The target was a streptococcal protein containing a family 20 carbohydrate-binding module. Its binding site for the designs described here consisted mainly of strands and adjoining loops, and the starting binder was a helical miniprotein of 67 residues. Every structure and effect on binding below came from computational prediction, and none was measured.

Target sequence: MGDIDPSIGSVGNEIAITGEGFGNKEGQVKFGDTNAKVLSWSDTLIKVLIPEVAAGKYAIHVSNLRGEKGTYSDFEVLTGKQIPVRLIADNAQTLPGENLYVVGNVSELGNWDANKAIGPMFNATASIAQYPSWFYDINLPKNKNIEYKFIKKNKDGQIIWESGENHKITSSEEAQNKRASWQN

Starting binder sequence: SDEEINSEYNAIGLSEFAERIIESNSPEMLAEFRRIKARLSGDQSSSIEARAEMKLLYFRFAKEQAQ

A model of the two together, with the target as the first chain:
């Protein structure tokens, strides 16, 4: 059950930690030796802010008042400010067992490594992203030219890249939505 | 196993998950699914927590179906 979402981010951004048996009374979350501010705490879900630590890789340690804990390895703390971006993929039909993911040329998007792709993306209402449209909310570096592509993945590990040229977003200092179509 | 459940969650879409909840005749779980889905689609600031909640709901669904 244990998971961290996202597993990479800048100081001050939120992350969610899922698990079992955390207890309902707030305990402690550490990035290495540094306490993180806990925003909410339940038996299965903890939300924290990434603490003011140097950029690099950290283990995240969760403990409760009974001393029970989990360790989640290899959280990457980034330098630089990020902005929230809603990525929207249009016309991305999937076979049963497939989901949509994003890869791109920044570490938040896996540095083009499909095994570090971000997702799965989601469908919602027609005003946002009704199937075969998909969306995913992610913090990306501000004031940067970012390139990305959509991929489909199934549970057997098969990966299908969209065709064509990379999609591009020029991030600003403000939250953005970016829409692009799956390229057959 | 938890690995199998996680793989299944990553493979299905939210529309198929909703259909499975309906087929299981669990109106309270369907209501919870709809509340979480609305939060996913809402303010970007709540999206991270809502993603985690949806995954937790799927784990609960899968474990209940296994009994």
């Amino acid at each position: 059950m244990g998971d961290i979402d996202p597993s990479i981010g800048s100081v001050g951004n939120e992350i969610a930690i899922t698990g079992e048996g955390f207890g309902n009374k707030e305990g402690q979350v550490k990035f290495g030796d540094t306490n993180a501010k806990v925003l909410s705490w339940s038996d299965t879900l903890i939300k924290v802010l990434i603490p003011e630590v140097a950029a690099g890789k950290y283990a995240i340690h969760v403990s409760n008042l009974r001393g029970e804990k989990g360790t989640y390895s290899d959280f990457e703390v980034l330098t630089g400010k990020q902005i929230p971006v809603r990525l929207i993929a249009d016309n991305a039909q999937t076979l049963p067992g497939e989901n949509l993911y994003v890869v791109g040329n920044v570490s938040e998007l896996g540095n083009w490594d499909a095994n570090k792709a971000i997702g799965p993306m989601f469908n919602a209402t027609a005003s946002i992203a009704q199937y075969p449209s998909w969306f995913y909310d992610i913090n990306l570096p501000k004031n940067k030219n970012i390139e990305y592509k959509f991929i489909k993945k199934n549970k057997d590990g098969q990966i299908i890249w969209e065709s064509g040229e990379n999609h591009k977003i020029t991030s600003s200092e403000e939250a953005q939505n970016k829409r692009a179509s799956w390229q057959n | 196993s938890d690995e199998e459940i996680n793989s299944e969650y990553n493979a299905i879409g939210l529309s198929e998950f909703a259909e499975r909840i309906i087929e299981s005749n669990s109106p309270e779980m369907l209501a919870e699914f709809r509340r979480i889905k609305a939060r996913l689609s809402g303010d970007q600031s709540s999206s991270i927590e809502a993603r985690a909640e949806m995954k937790l709901l799927y784990f609960r669904f899968a474990k209940e179906q296994a009994q």

In the starting model, binder helix 4 lay along a target surface that included Pro6, Ala16, Thr18 and Leu45, forming salt bridges to the target's Asp3, Asp5, Glu20 and Lys47. Helices 2 and 3 met target Phe122, and the end of helix 3 hydrogen-bonded through its backbone to target Arg86. Each trial introduced substitutions into the best design so far, called the incumbent, and was compared with it.

## Trial 1

Y9K/R51W was predicted to be neutral and was not kept. Binder position 9, in helix 1, had no persistent target contact with either side chain. In helix 4, Arg51 had formed a salt bridge to target Asp5 and contacted Phe122, Tyr136 and Asp137. Trp51 lost that bridge but lay against the same three residues and Phe135, hydrogen-bonding to Asp137. The binder shifted, gaining contacts through helix 2 while losing the bridge from its Lys55 to target Asp3. Aromatic packing may have offset the lost electrostatics.

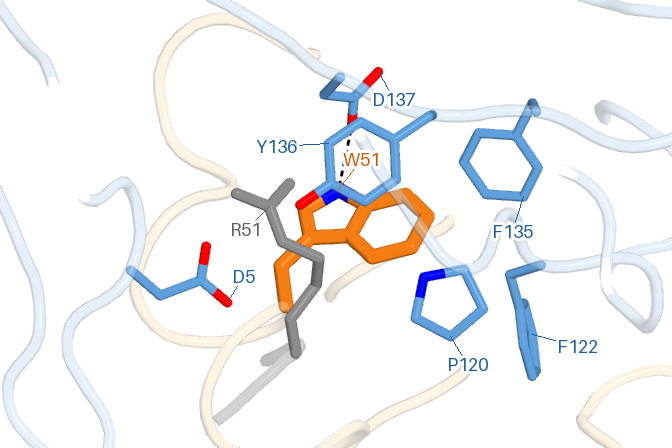
R51W near target Asp5, Phe122, Phe135, Tyr136 and Asp137, with the old side chain gray, the new one orange and target residues blue. Dashes in these pictures mark polar contacts in a single prediction; only those that persist from model to model count as bonds in the text.

## Trial 2

The D2T/R51S variant was a much poorer predicted binder, and the model could not place it reliably. Binder Asp2, in helix 1, had hydrogen-bonded to the backbone of target Met1, although it sat near the like-charged Glu20. Serine at binder position 51 offered neither arginine's charge nor tryptophan's broad surface. Its small size was a plausible cause, but the effect of Thr2 could not be separated.

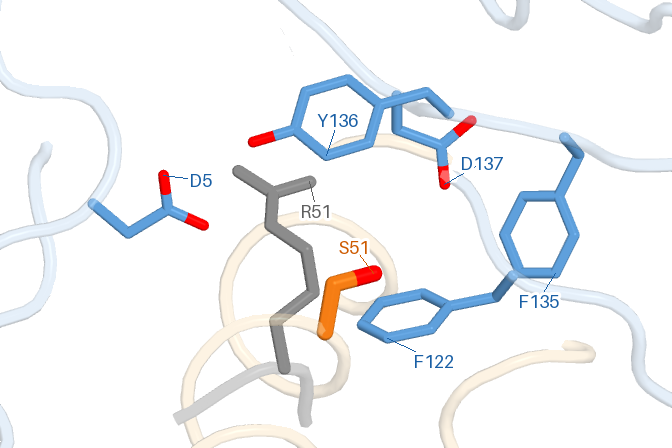
R51S with target Asp5, Phe122, Tyr136 and Asp137.

## Trial 3

A52F was computed to be strongly unfavorable. Binder Ala52, in helix 4, had rested against target Leu45, whereas the variant had no dependable bound arrangement. The helix probably approached the target too closely here to accommodate a phenyl ring, however well its hydrophobicity matched leucine.

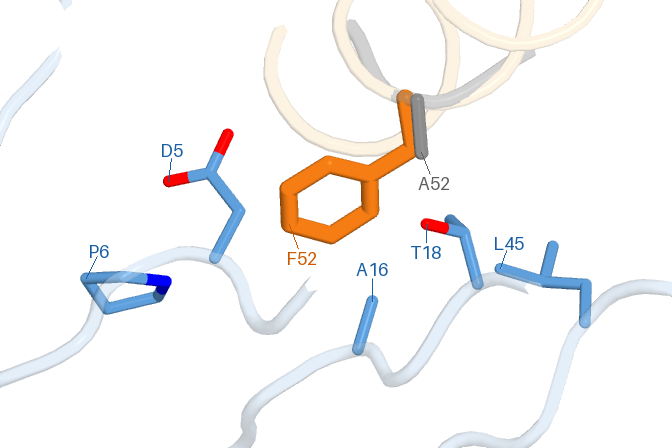
A52F among target Pro6, Ala16, Thr18 and Leu45.

## Trial 4

Together, L40M/S47L were predicted to be highly deleterious, leaving the binder's position uncertain. Binder Leu40, in helix 3, had contacted target Phe122, and Ser47, in helix 4, had hydrogen-bonded to target Asp137. Leucine at position 47 would put a larger, nonpolar group beside that carboxylate, while the more flexible methionine might fit the aromatic ring less well. Either could have been responsible.

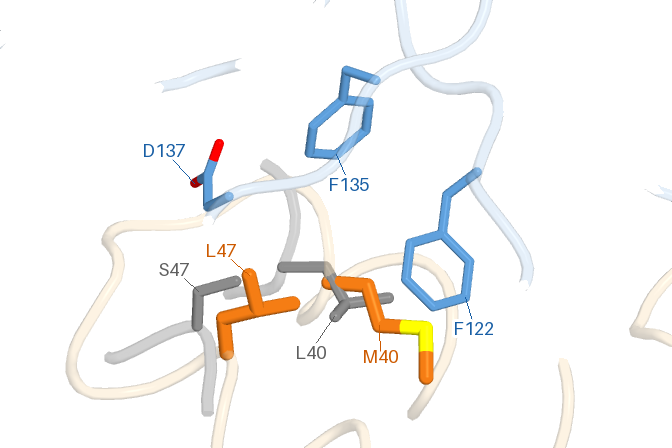
L40M/S47L with target Phe122, Phe135 and Asp137.

## Trial 5

A11Q/E49S left predicted binding essentially unchanged, and the incumbent stood. In binder helix 1, Gln11 preserved alanine's backbone hydrogen bond to target Asn99 and also reached Lys155, hydrogen-bonding to its backbone. In helix 4, Ser49 still touched target Lys47 but lacked the salt bridge that Glu49 had made. The gain and loss may have cancelled, or both may have mattered little.

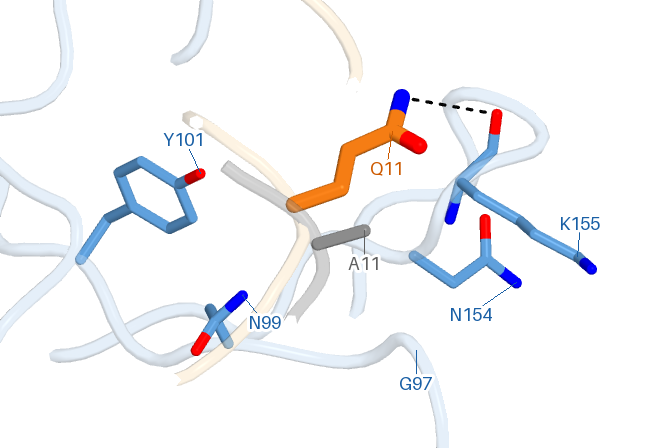
A11Q near target Asn99, Tyr101 and Lys155.

## Trial 6

S45K/E53Y gave a poorer predicted binder. Both positions lay in binder helix 4 and had only grazed the target. Lys45 now formed a salt bridge with target Glu14, and Tyr53 leaned against target Leu45. Farther along the helix, however, binder Leu56 and Phe59 both lost contact with target Met1. Despite some added contacts elsewhere, the larger side chains may have disturbed how the helix was seated.

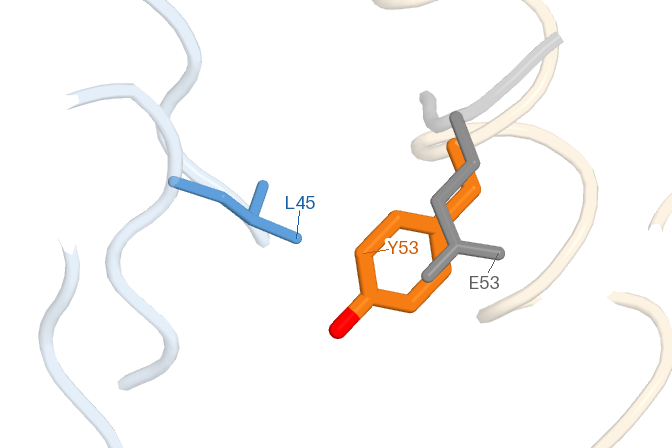
E53Y beside target Leu45.

## Trial 7

The pair L40Y/F59V was computed to be unfavorable. Binder Tyr40 kept leucine's contact with target Phe122 and extended to Phe135. Shortening binder Phe59 to valine removed its contact with target Met1, which binder Leu56 also lost. Reduced nonpolar packing at this end of helix 4 could explain the result, though a poor fit of the tyrosine was not excluded.

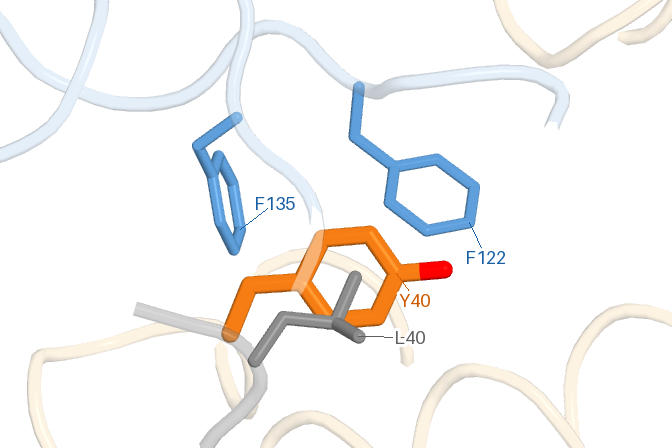
L40Y with target Phe122 and Phe135.

## Trial 8

R51H/L56F was predicted to be severely deleterious, and no well-defined complex emerged. Histidine at binder position 51, shorter than arginine and usually uncharged, was unlikely to maintain the bridge to target Asp5 or to cover as much surface as tryptophan. Binder Leu56 had nestled among target Met1, Thr18 and Thr44, where phenylalanine may have been too bulky. The trial did not distinguish these explanations.

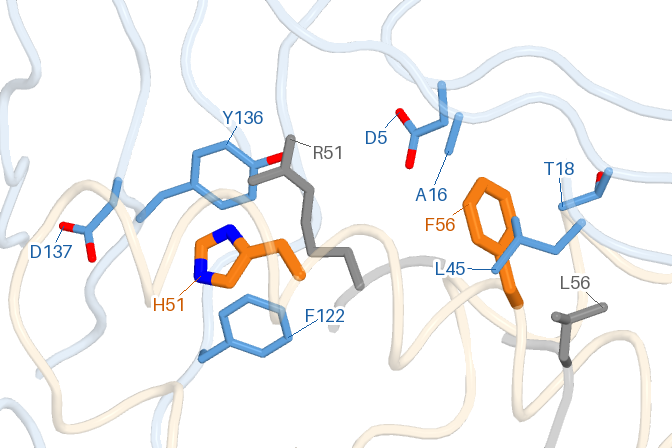
R51H/L56F with target Asp5, Thr18, Leu45, Phe122, Tyr136 and Asp137.

## Trial 9

K37Y produced a better predicted binder, which became the incumbent. Binder Lys37, in helix 3, had only brushed target Asn123. Tyr37 lay against Asn123, Ala124 and Phe135 and hydrogen-bonded to the Ala124 backbone. A rigid ring with a polar tip apparently suited this combination of aromatic surface and exposed loop backbone. Binder Leu40 also gained a backbone hydrogen bond to target Arg86, while the hydrogen bonds from binder Ser47 to target Asp137 and from binder Arg51 to target Tyr136 disappeared.

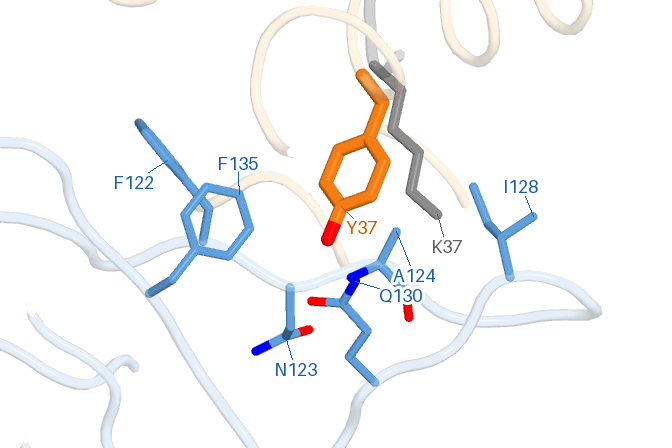
K37Y near target Phe122, Asn123, Ala124 and Phe135.

## Trial 10

L40G/K55R was computed to be very unfavorable. Binder Gly40 retained the backbone hydrogen bond to target Arg86 but had no side chain to meet Phe122, and binder Gln44 lost its contact with Arg86. In helix 4, Arg55 reproduced lysine's salt bridge to target Asp3. Glycine was therefore the likelier cause, since it removed hydrophobic contact and tends to destabilize helices.

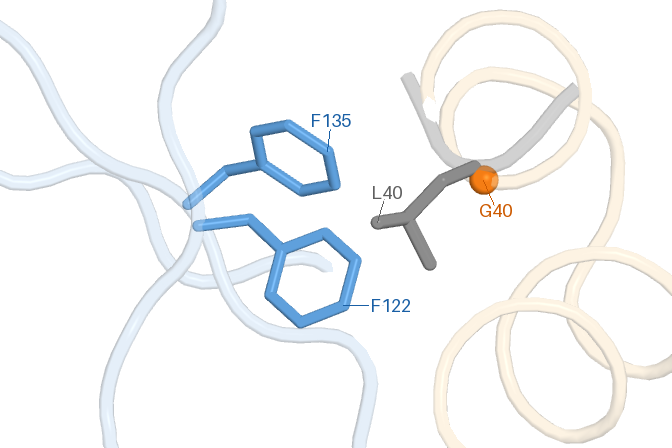
L40G beside target Phe122 and Phe135.

## Trial 11

R34N had a neutral predicted effect and was not adopted. Binder Arg34, in helix 3, had made no lasting target contact, and asparagine only skimmed target Ser127. Binder Tyr37 additionally reached target Thr125, and Arg51 regained its hydrogen bond to target Tyr136, without evident benefit. Position 34 appeared peripheral.

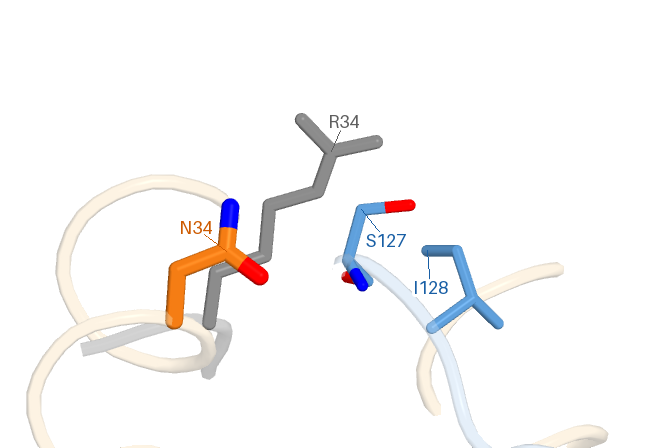
R34N near target Ser127 and Ile128.

## Trial 12

With L56I, predicted binding stayed about the same, as did the incumbent. Binder Ile56 contacted target Met1, Thr18 and Thr44 just as leucine had. This patch of methionine and threonine side chains seemed indifferent to where the aliphatic group branched.

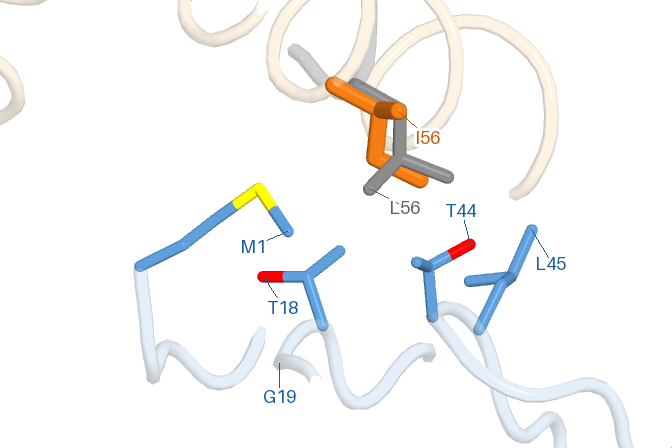
L56I with target Met1, Thr18 and Thr44.

## Trial 13

S41F was predicted to be deleterious. Binder Ser41, near the end of helix 3, had touched target Phe135 and hydrogen-bonded through its backbone to Arg86. Phe41 kept both interactions and added contacts with target Ala124, Ile128 and Ala129, while binder Gln44 lost contact with target Asp137. These changes did not clearly explain the decline, but they showed that more nonpolar contact need not improve a prediction.

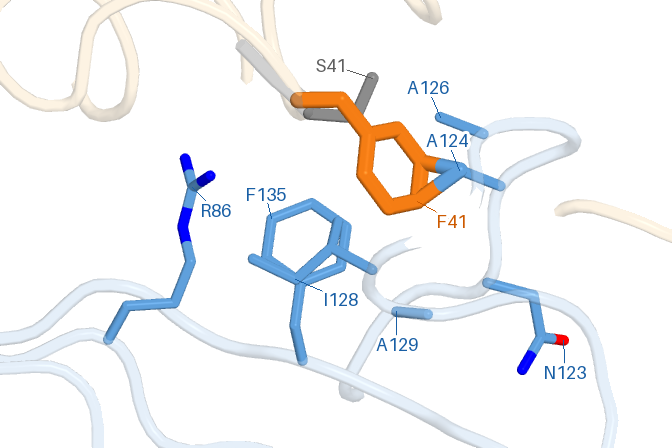
S41F among target Arg86, Ala124, Ile128, Ala129 and Phe135.

## Trial 14

Y9F was computed to be neither favorable nor unfavorable and was set aside. Neither ring at this position in binder helix 1 consistently reached the target, so removing the hydroxyl cost no interface interaction.

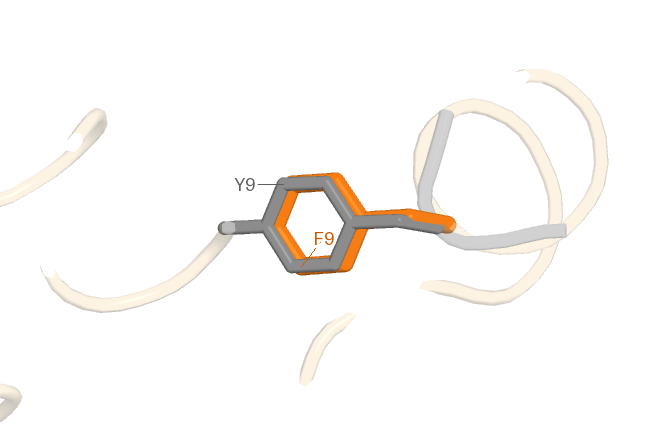
Y9F, with no target residue close enough to be drawn.

## Trial 15

G13I yielded a far poorer predicted binder, for which no credible binding mode was found. Binder Gly13 lay in the loop between helices 1 and 2, in slight contact with target Asn99 and Pro120. Isoleucine may have crowded those residues or prevented a backbone turn accessible to glycine.

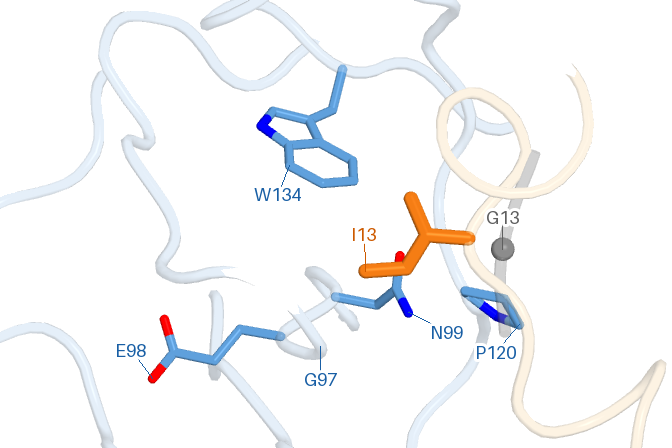
G13I laid onto the earlier design's pose, near target Glu98, Asn99, Pro120 and Trp134.

## Trial 16

L56V was predicted to be neutral and was not retained. Although smaller than leucine, binder Val56 still reached target Met1, Thr18 and Thr44. Together with the isoleucine result, this suggested that a small or medium aliphatic side chain was sufficient here.

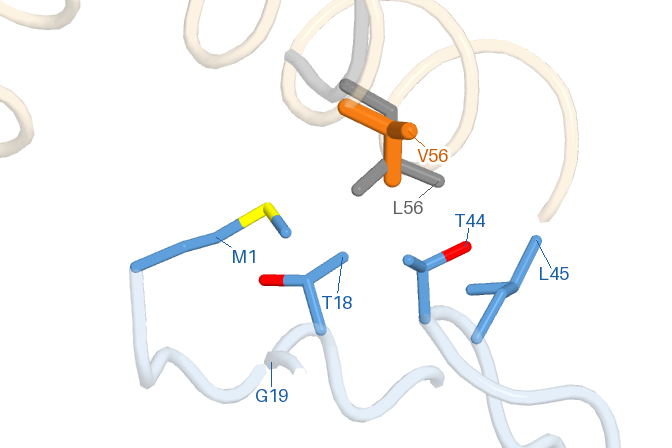
L56V with target Met1, Thr18 and Thr44.

## Trial 17

I22H/K55R was predicted to be beneficial, and the variant replaced the incumbent. Binder Ile22, in helix 2, had marginal contact with target Ala126, and His22 had no persistent contact. Binder Arg55 lay against target Asp3 and formed a salt bridge, as lysine had. The contacts thus offered no clear explanation. Arginine's guanidinium group may have paired better with the carboxylate, or a more polar residue may have suited position 22, but neither substitution was tested alone. The result did reinforce the suspicion that glycine caused the decline in trial 10.

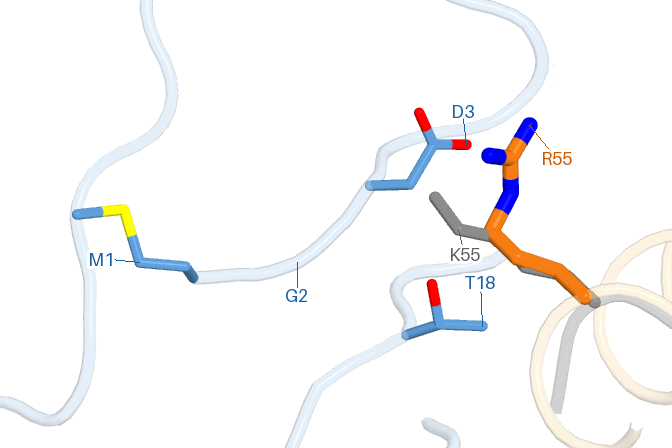
K55R near target Met1, Gly2, Asp3 and Thr18.

## Trial 18

S15D/R55K was computed to be unfavorable and was discarded. Binder Asp15, in helix 2, only glanced against target Asn123, as serine had. The restored Lys55 kept the salt bridge to target Asp3 but lay less closely against it. Binder Ile48 and Ala52 lost contact with target Glu14 and Leu45, respectively, although Leu40 and Arg51 gained interactions. The result was compatible with a preference for arginine at position 55, or with a cost of the new charge at position 15.

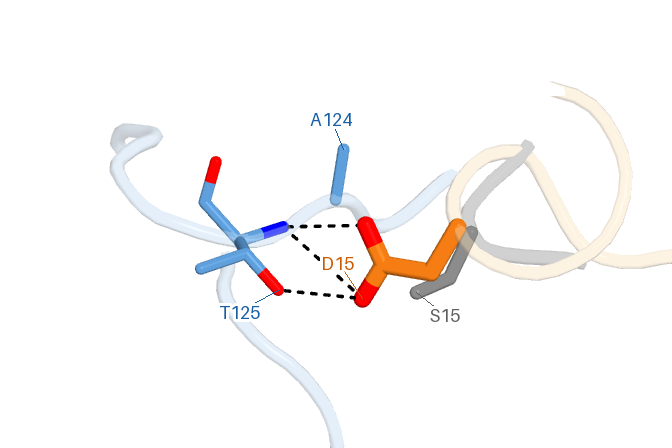
S15D near target Ala124 and Thr125, with the old binder laid onto the new pose.

## Final design

The best design overall came from trial 17 and carried I22H/K37Y/K55R. It was a much better predicted binder than the starting design, and its interface was modelled with confidence.

Final binder sequence: SDEEINSEYNAIGLSEFAERIHESNSPEMLAEFRRIYARLSGDQSSSIEARAEMRLLYFRFAKEQAQ

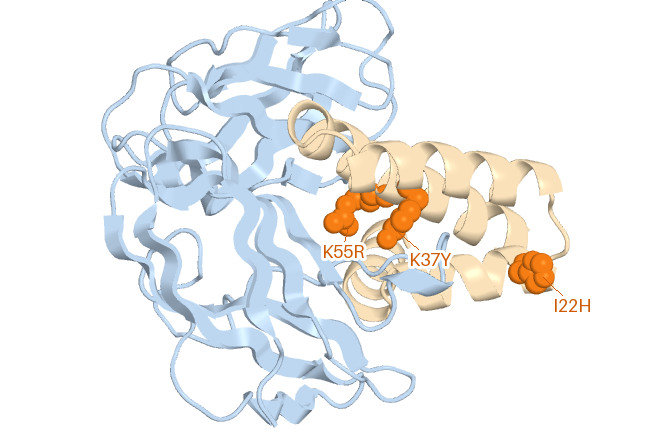
The whole final complex, with the target pale blue, the binder pale orange and side chains that differ from the start shown as orange spheres.

The predictions favored a closely seated helix 4. Binder Ile48 covered target Pro6, Ile15 and Ala16, a small Ala52 met Leu45, and position 56 accepted leucine, isoleucine or valine against Thr18 and Thr44. Complementary charges accompanied this packing: binder Arg51 and Arg55 paired with target Asp5 and Asp3, Glu49 with Lys47, and Lys63 with Glu20. Position 51 appeared to need a large side chain spanning target Phe122 and Tyr136, with tryptophan tolerated in one paired trial.

Around target Phe122, Phe135 and the loop containing Asn123 and Ala124, the predictions favored tyrosine at binder position 37, the only single substitution computed to help, alongside leucines at 14 and 40. Backbone hydrogen bonds tied binder residues 40 to 42 to target Arg86, and residues 10 to 12 to target Asn99 and Tyr101.

The predictions disfavored bulky replacements for binder Gly13, Ser41 and Ala52. With less certainty, because these substitutions came in pairs, they also argued against replacing Leu40, shortening Arg51 or placing phenylalanine at position 56. Additional contacts were not enough in themselves, and the modelled gains came with the close fit of helix 4 and the small residues at tight positions left intact.